Antibody design against a Phycisphaerales Hpt domain-containing protein

Target, the Hpt domain-containing protein: MSACAIVRGQRGERAMSKQNVNGEPIHSLFADDPEMHELISYFVQELPDRARTVAELWRERNLEDLQRMAHQLKGACGGYGFTPVGVAAERLEDSLKSEADIDAIGEQVTQLIDLCRRVAA

Starting antibody Fv: VH: EVQLVESGGGLVQPGGSLRLSCAASGFSISYYAMHWVRQAPGKGLEWVGALDNSGDTEYNSNLKSRFTISRDTSKNTVYLQMNSLRAEDTAVYYCARAPGPTGFGPFAYWGQGTLVTVSS VL: DIQMTQSPSSLSASVGDRVTITCRASESISSYLSWYQQKPGKAPKLLIYNANKLQSGVPSRFSGSGSGTDFTLTISSLQPEDFATYYCKQDLFKASTFGQGTKVEIK

Folding the sequences together gives this model.
């Protein structure tokens, strides 16, 4: 698991450690479907890179592409059966569409990245 | 083995319509997003649009009002409906499979393409 | 939209040459970049994904590098079967964007 920029930005903590300080793993609703097994494994392997891209887009204040990424993650998490991550992506997308307060968007970005790090096959 | 076979290309007059088919085998289109990509003679690859497994579509903004992607899962087939055709729509049309249900990522599987010629 | 600009548009090279093709994205795409080879009358073939990962069955003389906005495809020792047109594609979004292509011709 690659470190997320938001995780590394947490103040006052050991910034470069590995490990598992996340909440409980999030498993796919489709984990028992044999036809989804390979697809779930693929998505779980790709999602940390997508979370890093979310962090990069936020750091650059590229809100247009952040909105596009949130939209895609909402759909992806639905298609791969990771509902809590999809809900967080939807919330971020909605806030970006409505031009919500930047601090609220930042909190939603942090929450989405945290949830992305918790997905497991 | 994964295979994609396009059909339905041919000669059509300007202003006409044509529906292309992409028949898939070796996998179910219910689990993967599908794309259309075209290539005019002697030109580069141009993305046309995509249909993900949930039915969400996205199109090249220059083609959006004239082209529609749909599917029939019982036939394991994706369609490209092209309307108000113009000479610049002359191209080989490929279908391609995304790595998963959502449509982003590399295209490892392509069909052989079908030629559409728009000419008076 | 993310624009992908390839260079050069064409090049002439001899068997055994080292060939380098570049692709620039109009904004950062992280490492979400793929490279395709296309021969006349054929569909494109995936060579490289995630900027630097070799697709199964592709010879090791092909390699990719880069991240962010600047990417490179390298053929370390050009072979007769490598004369083709090469395309990059951004893989960050569903709405894909291809580079304009680089034609590699025999000298």
């Amino acid at each position: 698991m690659s470190a997320c920029a938001i995780v590394r930005g947490q103040r006052g903590e050991r910034a470069m450690s590995k490990q598992n300080v996340n909440g409980e793993p999030i498993h796919s609703l489709f984990a028992d479907d044999p036809e989804m097994h390979e697809l779930i494994s693929y998505f779980v392997q790709e999602l940390p890179d997508r979370a890093r891209t979310v962090a990069e887009l936020w750091r650059e204040r590229n809100l247009e592409d952040l909105q596009r990424m949130a939209h895609q993650l909402k759909g992806a998490c639905g298609g791969y059966g990771f509902t809590p991550v999809g809900v967080a992506a939807e919330r971020l997308e909605d806030s970006l569409k409505s031009e919500a307060d930047i601090d609220a968007i930042g909190e939603q970005v942090t929450q989405l990245i945290d949830l992305c790090r918790r997905v497991a096959a | 083995e994964v295979q994609l076979v396009e059909s339905g290309g041919g000669l059509v007059q300007p202003g006409g319509s044509l529906r292309l088919s992409c028949a898939a085998s070796g996998f179910s289109i219910s689990y993967y997003a599908m794309h259309w990509v075209r290539q005019a003679p002697g030109k580069g690859l141009e993305w046309v649009g995509a249909l993900d497994n949930s039915g969400d579509t996205e199109y090249n903004s220059n083609l959006k009002s004239r082209f529609t992607i749909s599917r029939d899962t019982s036939k394991n087939t994706v369609y490209l409906q092209m309307n108000s055709l113009r000479a610049e729509d002359t191209a080989v049309y490929y279908c391609a499979r995304a790595p998963g249900p959502t449509g982003f990522g590399p295209f490892a599987y392509w069909g052989q393409g079908t030629l559409v010629t728009v000419s008076s | 939209d993310i624009q992908m600009t390839q260079s050069p548009s064409s090049l002439s090279a001899s068997v055994g040459d080292r060939v380098t093709i570049t692709c620039r994205a109009s904004e950062s795409i992280s490492s979400y970049l793929s490279w395709y080879q296309q021969k006349p009358g054929k569909a494109p073939k995936l060579l490289i994904y995630n900027a630097n990962k070799l697709q199964s069955g592709v010879p090791s003389r092909f390699s990719g590098s880069g991240s962010g906005t600047d990417f490179t495809l390298t053929i370390s020792s050009l072979q007769p079967e490598d004369f083709a047109t090469y395309y990059c594609k951004q893989d960050l979004f569903k709405a894909s964007t291809f580079g304009q292509g680089t034609k590699v011709e025999i000298k």

The site is mostly helical. VH covers a largely nonpolar patch of Met36, Leu39, Tyr42, Ala76, Gly79 and Tyr80, while VL meets a more polar surface around Asp49, Arg50, Asp65, Arg68 and Gln72. Binder residues are marked VH or VL, and unmarked residues belong to the target. Numbering runs sequentially along each chain. However plausible, all structures and binding effects here are computed, not measured. Each design modifies the best one so far, called the parent.

1. Binding-wise, the VH Y31L and VL F93I variant is predicted to be severely impaired. In the parent, VH Tyr31 hydrogen-bonds to Glu35 and lies against Met36 and Leu39, while VL Phe93 spans Asp65, Arg68, Met69 and Gln72. Smaller aliphatic side chains may cover these surfaces poorly, but the variant cannot be placed reliably, so its contacts are unknown.

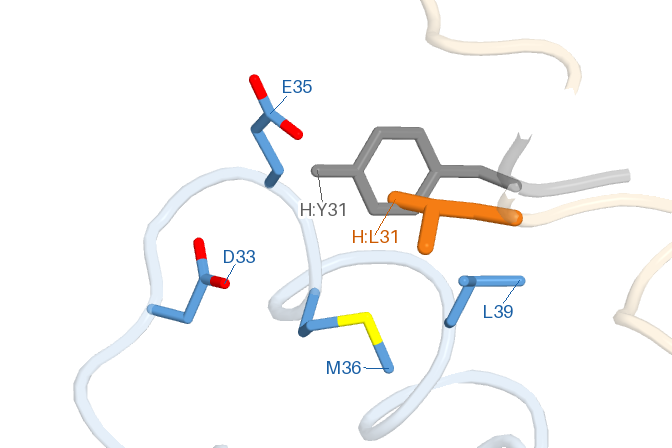
VH Y31L near Glu35, Met36 and Leu39, with the old side chain gray, the new one orange and target residues blue. In every panel, a dashed line is a polar contact in that particular model; the discussion ignores those that don't recur across predictions.

2. VH N53F with VH P101M appears to improve predicted binding. Where VH Asn53 only grazes Gly79, phenylalanine rests on both Gly75 and Gly79. Glycines leave a helix surface exposed, which plausibly suits a flat ring. VH Met101 keeps proline's contacts with Gly79 and Tyr80, reaches Met36 and adds a backbone hydrogen bond to Tyr80. Either replacement could account for the gain, and both are carried forward.

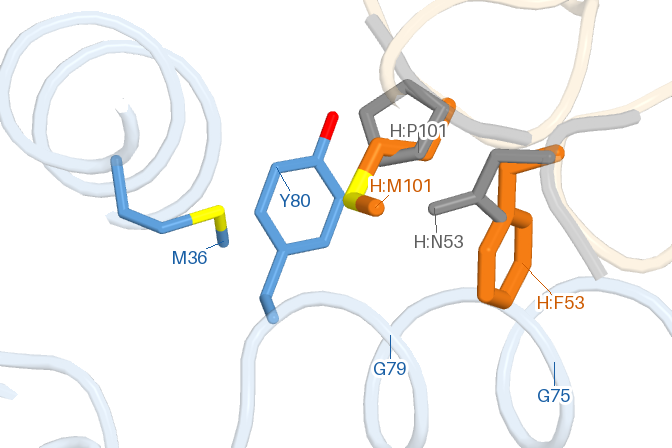
VH P101M and VH N53F with Met36, Gly75, Gly79 and Tyr80.

3. Swap in VL L92P and VL F93A, and the antibody is predicted to end up a much weaker binder. The parent's VL Leu92 backbone hydrogen-bonds to Arg50 and Gln72. Proline lacks an amide hydrogen and may distort this loop, while alanine removes the neighboring ring. No dependable bound structure emerges to test either explanation, and the parent stays.

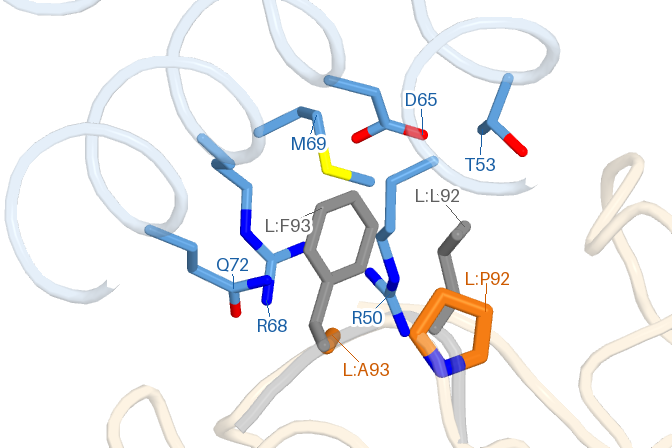
VL L92P and VL F93A, overlaid on the parent's pose, near Arg50, Arg68, Met69 and Gln72.

4. In binding terms, the VH P99I and VH F104R variant is modelled as impaired. VH Ile99 touches Tyr42 as proline does. VH Arg104, however, gives up the Gln72 contact and brings positive charge beside Arg50, which loses its contacts with VL Tyr32, VL Asp91 and VL Leu92 apart from the tyrosine's hydrogen bond. Repulsion is a likely cause, and neither replacement is kept.

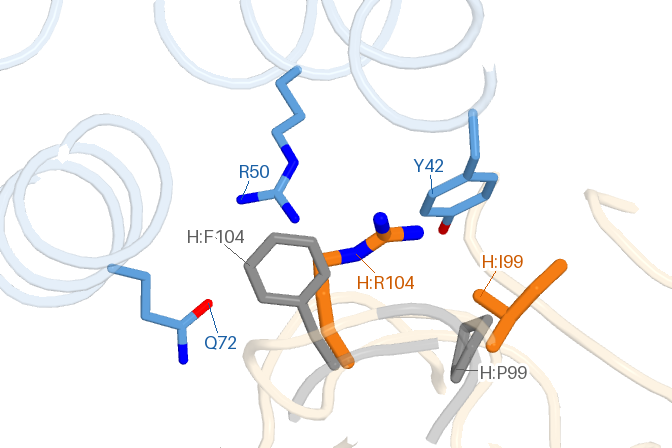
VH F104R and VH P99I with Tyr42, Arg50 and Gln72.

5. VH D56K with VH E58R appears to impair predicted binding greatly. The original acids only brush His71 and Arg68, respectively, and the new bases find no lasting contact. The hydrogen bond from VL Glu27 to Asn62 also disappears. Because charges act at a distance, reversing two near Arg68 may be costly even without close packing. The parent stands.

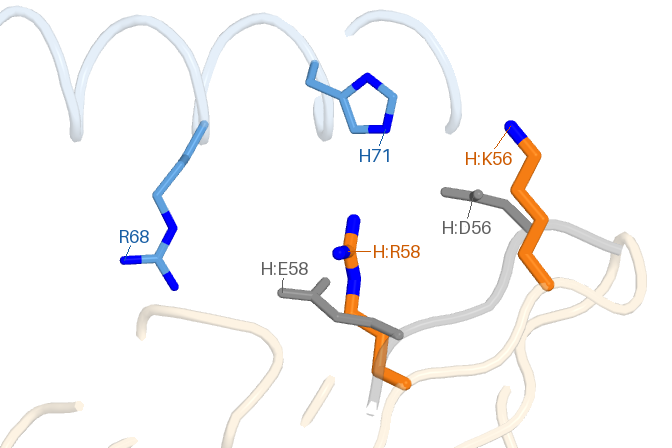
VH E58R and VH D56K with Arg68 and His71.

6. Swap in VH F53V and VL N50R, and the design is expected to bind much like the parent. VL Arg50 turns a marginal contact with Glu46 into salt bridges with Glu46 and Asp49. Meanwhile, VH Val53 loses the glycine surface, and VL Tyr32 loses its hydrogen bond to Asp49. Gains and losses may cancel, and the pair is not adopted.

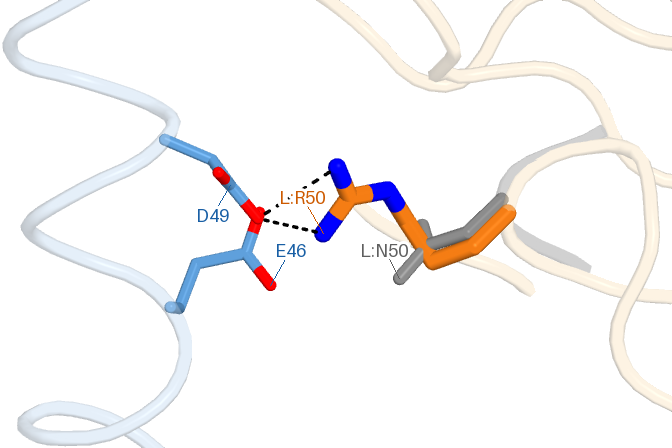
VL N50R with Glu46 and Asp49.

7. For the VH Y32K and VH T102L variant, computed binding is impaired. Lysine gives up the packing of VH Tyr32 against Leu39, while leucine touches Ala76 just as threonine does. VH Met101 also leaves Gly79, and the VL Asp91 backbone releases Arg50. A new hydrogen bond from VL Ser30 to Glu56 seems too little compensation, and the parent remains.

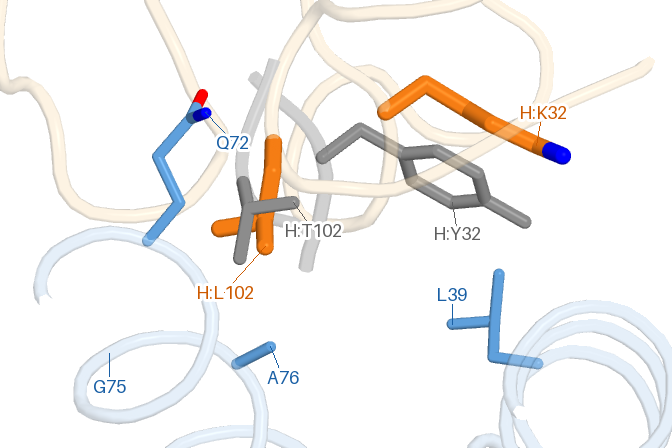
VH T102L and VH Y32K with Leu39, Gln72, Gly75 and Ala76.

8. VH F104Y with VL K94V appears to improve modelled binding. The contacts do not explain why: VH Tyr104 still lies against Arg50 and Gln72, VL Val94 keeps the backbone hydrogen bond to Gln72, and VL Phe93 even loses Met69. A hydroxyl may suit these polar surroundings, or removing lysine may help near the target's arginines. Both replacements enter the parent.

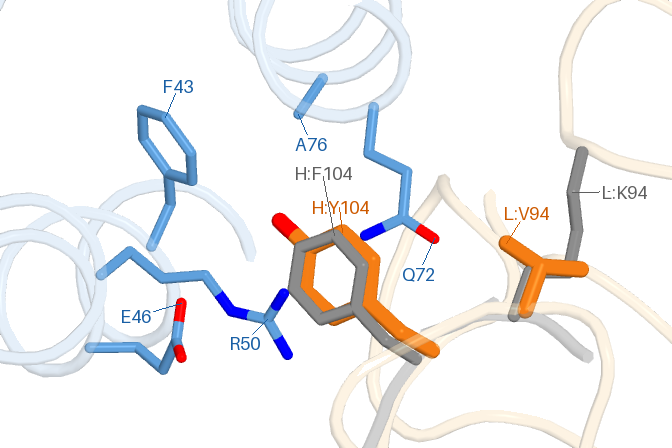
VH F104Y and VL K94V with Phe43, Glu46, Arg50, Gln72 and Ala76.

9. Put in VL Y32S and VL F93L, and predicted binding ends up far weaker. VL Tyr32 packs against Asp49 and Arg50 and hydrogen-bonds to their backbone, whereas serine scarcely reaches Thr53. VL Leu93 retains Arg68 but loses Asp65 and Gln72. Shrinking both rings probably removes more than the new VL packing on Thr53 restores. Both replacements are dropped.

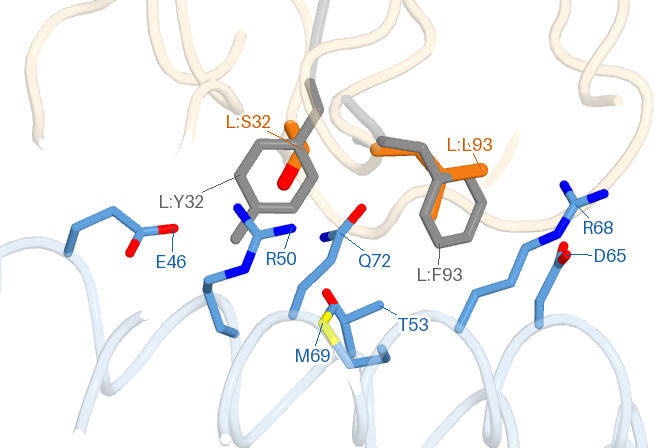
VL F93L and VL Y32S with Arg50, Thr53, Asp65, Arg68 and Gln72.

10. Binding-wise, the VH M101P and VL L92I variant is predicted to be impaired. Isoleucine preserves leucine's contacts, but restoring proline removes packing on Met36 and Leu39 and the backbone hydrogen bond to Tyr80. This suggests that methionine matters, in line with design 2, although isoleucine may contribute to the loss. The parent is retained.

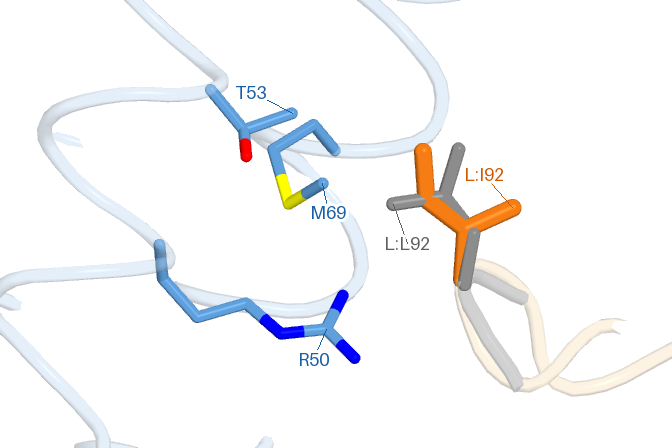
VL L92I with Arg50, Thr53 and Met69.

11. VH F53L with VL F93N appears to impair computed binding severely. The parent's rings cover Gly79 on the VH side and Asp65, Arg68 and Gln72 on the VL side. Small, polar asparagine is probably a poor substitute for a broad ring, but the variant's placement is too uncertain to assign contacts. Neither replacement is kept.

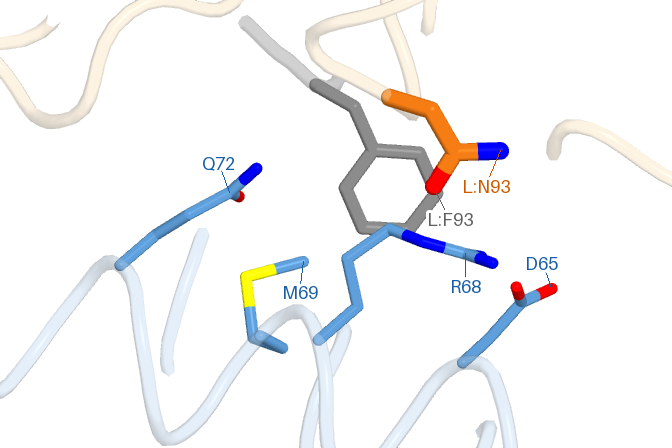
VL F93N with Asp65, Arg68, Met69 and Gln72.

12. Swap in VH F53L and VL Y32R, and the expected result is a much weaker binder. VH Leu53 loses Gly79. VL Arg32 gains a salt bridge to Glu46, but forfeits tyrosine's hydrogen bonds to the target backbone and sits near Arg50. A salt bridge may be of little use when a like charge lies next door. The parent stays.

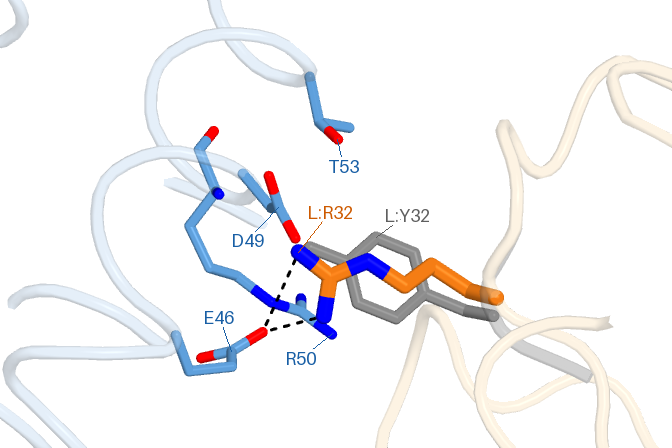
VL Y32R with Glu46, Asp49, Arg50 and Thr53.

13. In binding terms, the VH Y104M and VL Y32N variant is modelled as essentially unchanged. Methionine keeps Gln72 but loses Arg50, and asparagine trades tyrosine's contacts for a hydrogen bond to Thr53. The backbones of VL Asp91 and VL Leu92 also release Arg50. The contacts do not readily explain this tolerance, which suggests that those bonds are not indispensable. The pair is not adopted.

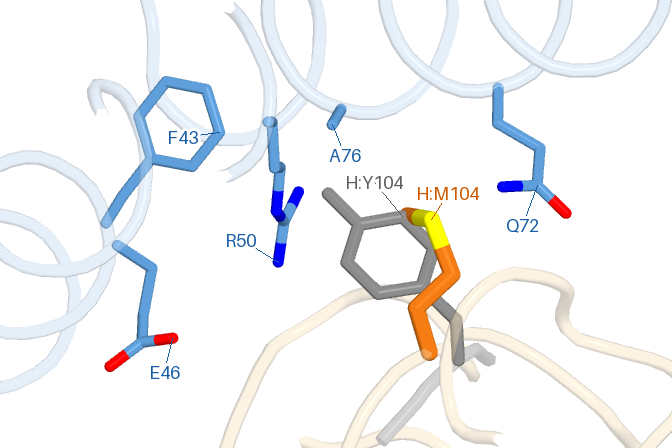
VH Y104M with Phe43, Glu46, Arg50, Gln72 and Ala76.

14. VH A98T with VH T102E appears to improve predicted binding. Where VH Thr102 touches Ala76, the longer glutamate lies against Tyr80 and hydrogen-bonds to it. VH Phe53 also regains Gly75. The Tyr80 interaction is a plausible source of the gain, although VH position 98, which makes no stable target contact before or after, could help shape the loop. Both replacements are carried forward.

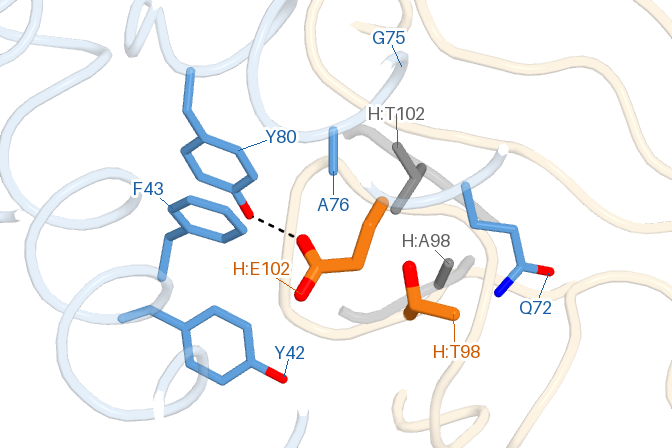
VH T102E and VH A98T with Tyr42, Gly75, Ala76 and Tyr80.

15. Introduce VH Y31I and VH G100E, and modelled binding ends up far weaker. Isoleucine loses the Glu35 hydrogen bond and the Met36 contact. VH Glu100, replacing a glycine that only skims the target, contacts Tyr42 and hydrogen-bonds to Tyr80, while VH Glu102 shifts from Tyr80 to Gln72, Gly75 and Ala76. The two acids may be competing for one partner. The parent stands.

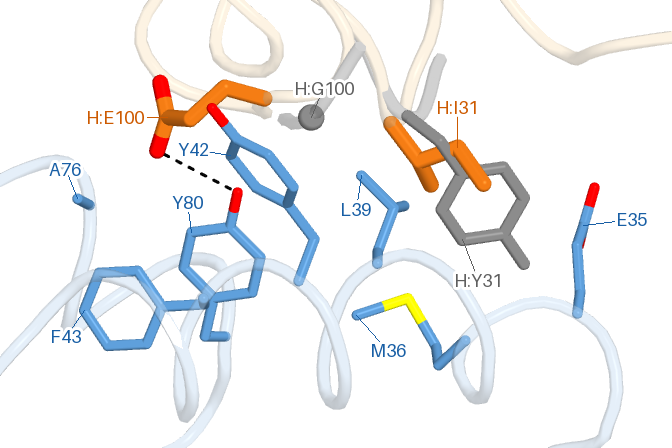
VH Y31I and VH G100E with Glu35, Met36, Leu39, Tyr42 and Tyr80.

16. For the VH Y104F and VL L92I variant, predicted binding is impaired. Phenylalanine keeps tyrosine's packing, while VL Ile92 holds Met69 and Gln72 but loses the backbone hydrogen bond to Arg50. Either the missing hydroxyl or isoleucine's branching near the backbone, also present in design 10, could be responsible. Both replacements are dropped.

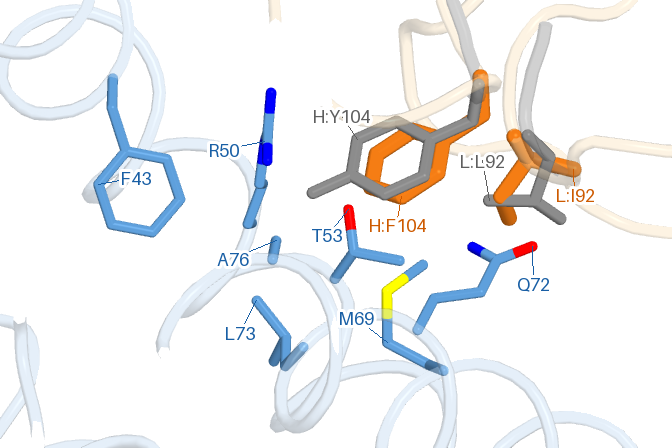
VL L92I and VH Y104F with Arg50, Thr53, Met69 and Gln72.

17. VH Y31L with VL F93L appears to impair computed binding. VH Leu31 touches Glu35 and Leu39 but lacks tyrosine's hydrogen bond and its reach to Met36. VL Leu93 again contacts only Arg68. Hydrophobicity alone seems unable to stand in for this pair of rings, and the parent is retained.

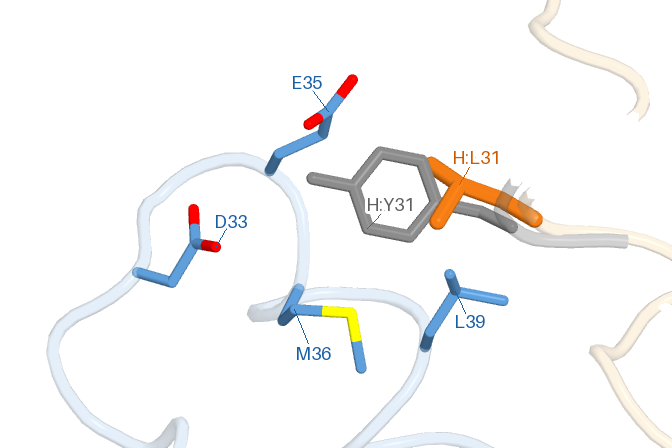
VH Y31L with Asp33, Glu35, Met36 and Leu39.

Design 14 is the best overall, with a confidently modelled interface and predicted binding far better than at the start. It carries VH N53F, A98T, P101M, T102E and F104Y, together with VL K94V.

Final sequence: VH: EVQLVESGGGLVQPGGSLRLSCAASGFSISYYAMHWVRQAPGKGLEWVGALDFSGDTEYNSNLKSRFTISRDTSKNTVYLQMNSLRAEDTAVYYCARTPGMEGYGPFAYWGQGTLVTVSS VL: DIQMTQSPSSLSASVGDRVTITCRASESISSYLSWYQQKPGKAPKLLIYNANKLQSGVPSRFSGSGSGTDFTLTISSLQPEDFATYYCKQDLFVASTFGQGTKVEIK

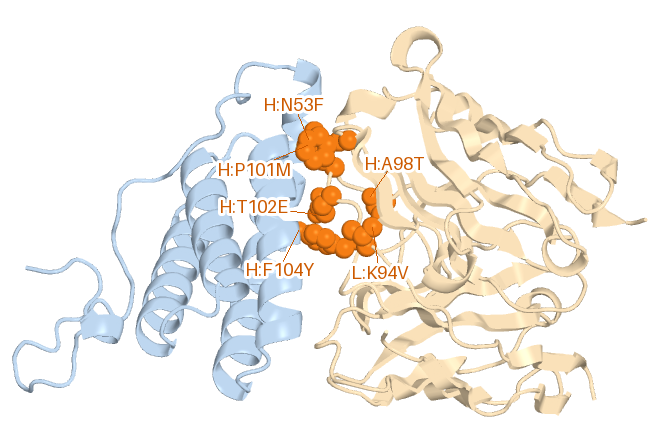
The final complex, with the target pale blue, the binder pale orange and side chains that differ from the start as orange spheres.

What does this target want? Since replacements come in pairs, preferences at single positions remain inferences. On the nonpolar patch, the predictions favor VH Tyr31 to combine packing with a Glu35 hydrogen bond, VH Tyr32 against Leu39, and VH Phe53 over the glycines. Around Tyr80, they favor a flexible hydrophobic side chain, VH Met101, beside a hydrogen-bond acceptor, VH Glu102.

On the polar surface, they favor VH Tyr104 against Arg50 and Gln72, a broad ring at VL Phe93, and VL Leu92 and VL Val94 presenting their backbones to Gln72. VL Tyr32 fits well, although asparagine is tolerated there alongside VH Met104.

The predictions argue against removing the rings at VH 31 or VL 93, placing proline or isoleucine at VL 92, or adding a second acid at VH 100. They also disfavor positive charge close to Arg50 or Arg68, and a new salt bridge offers no assured gain when established contacts are lost along with it.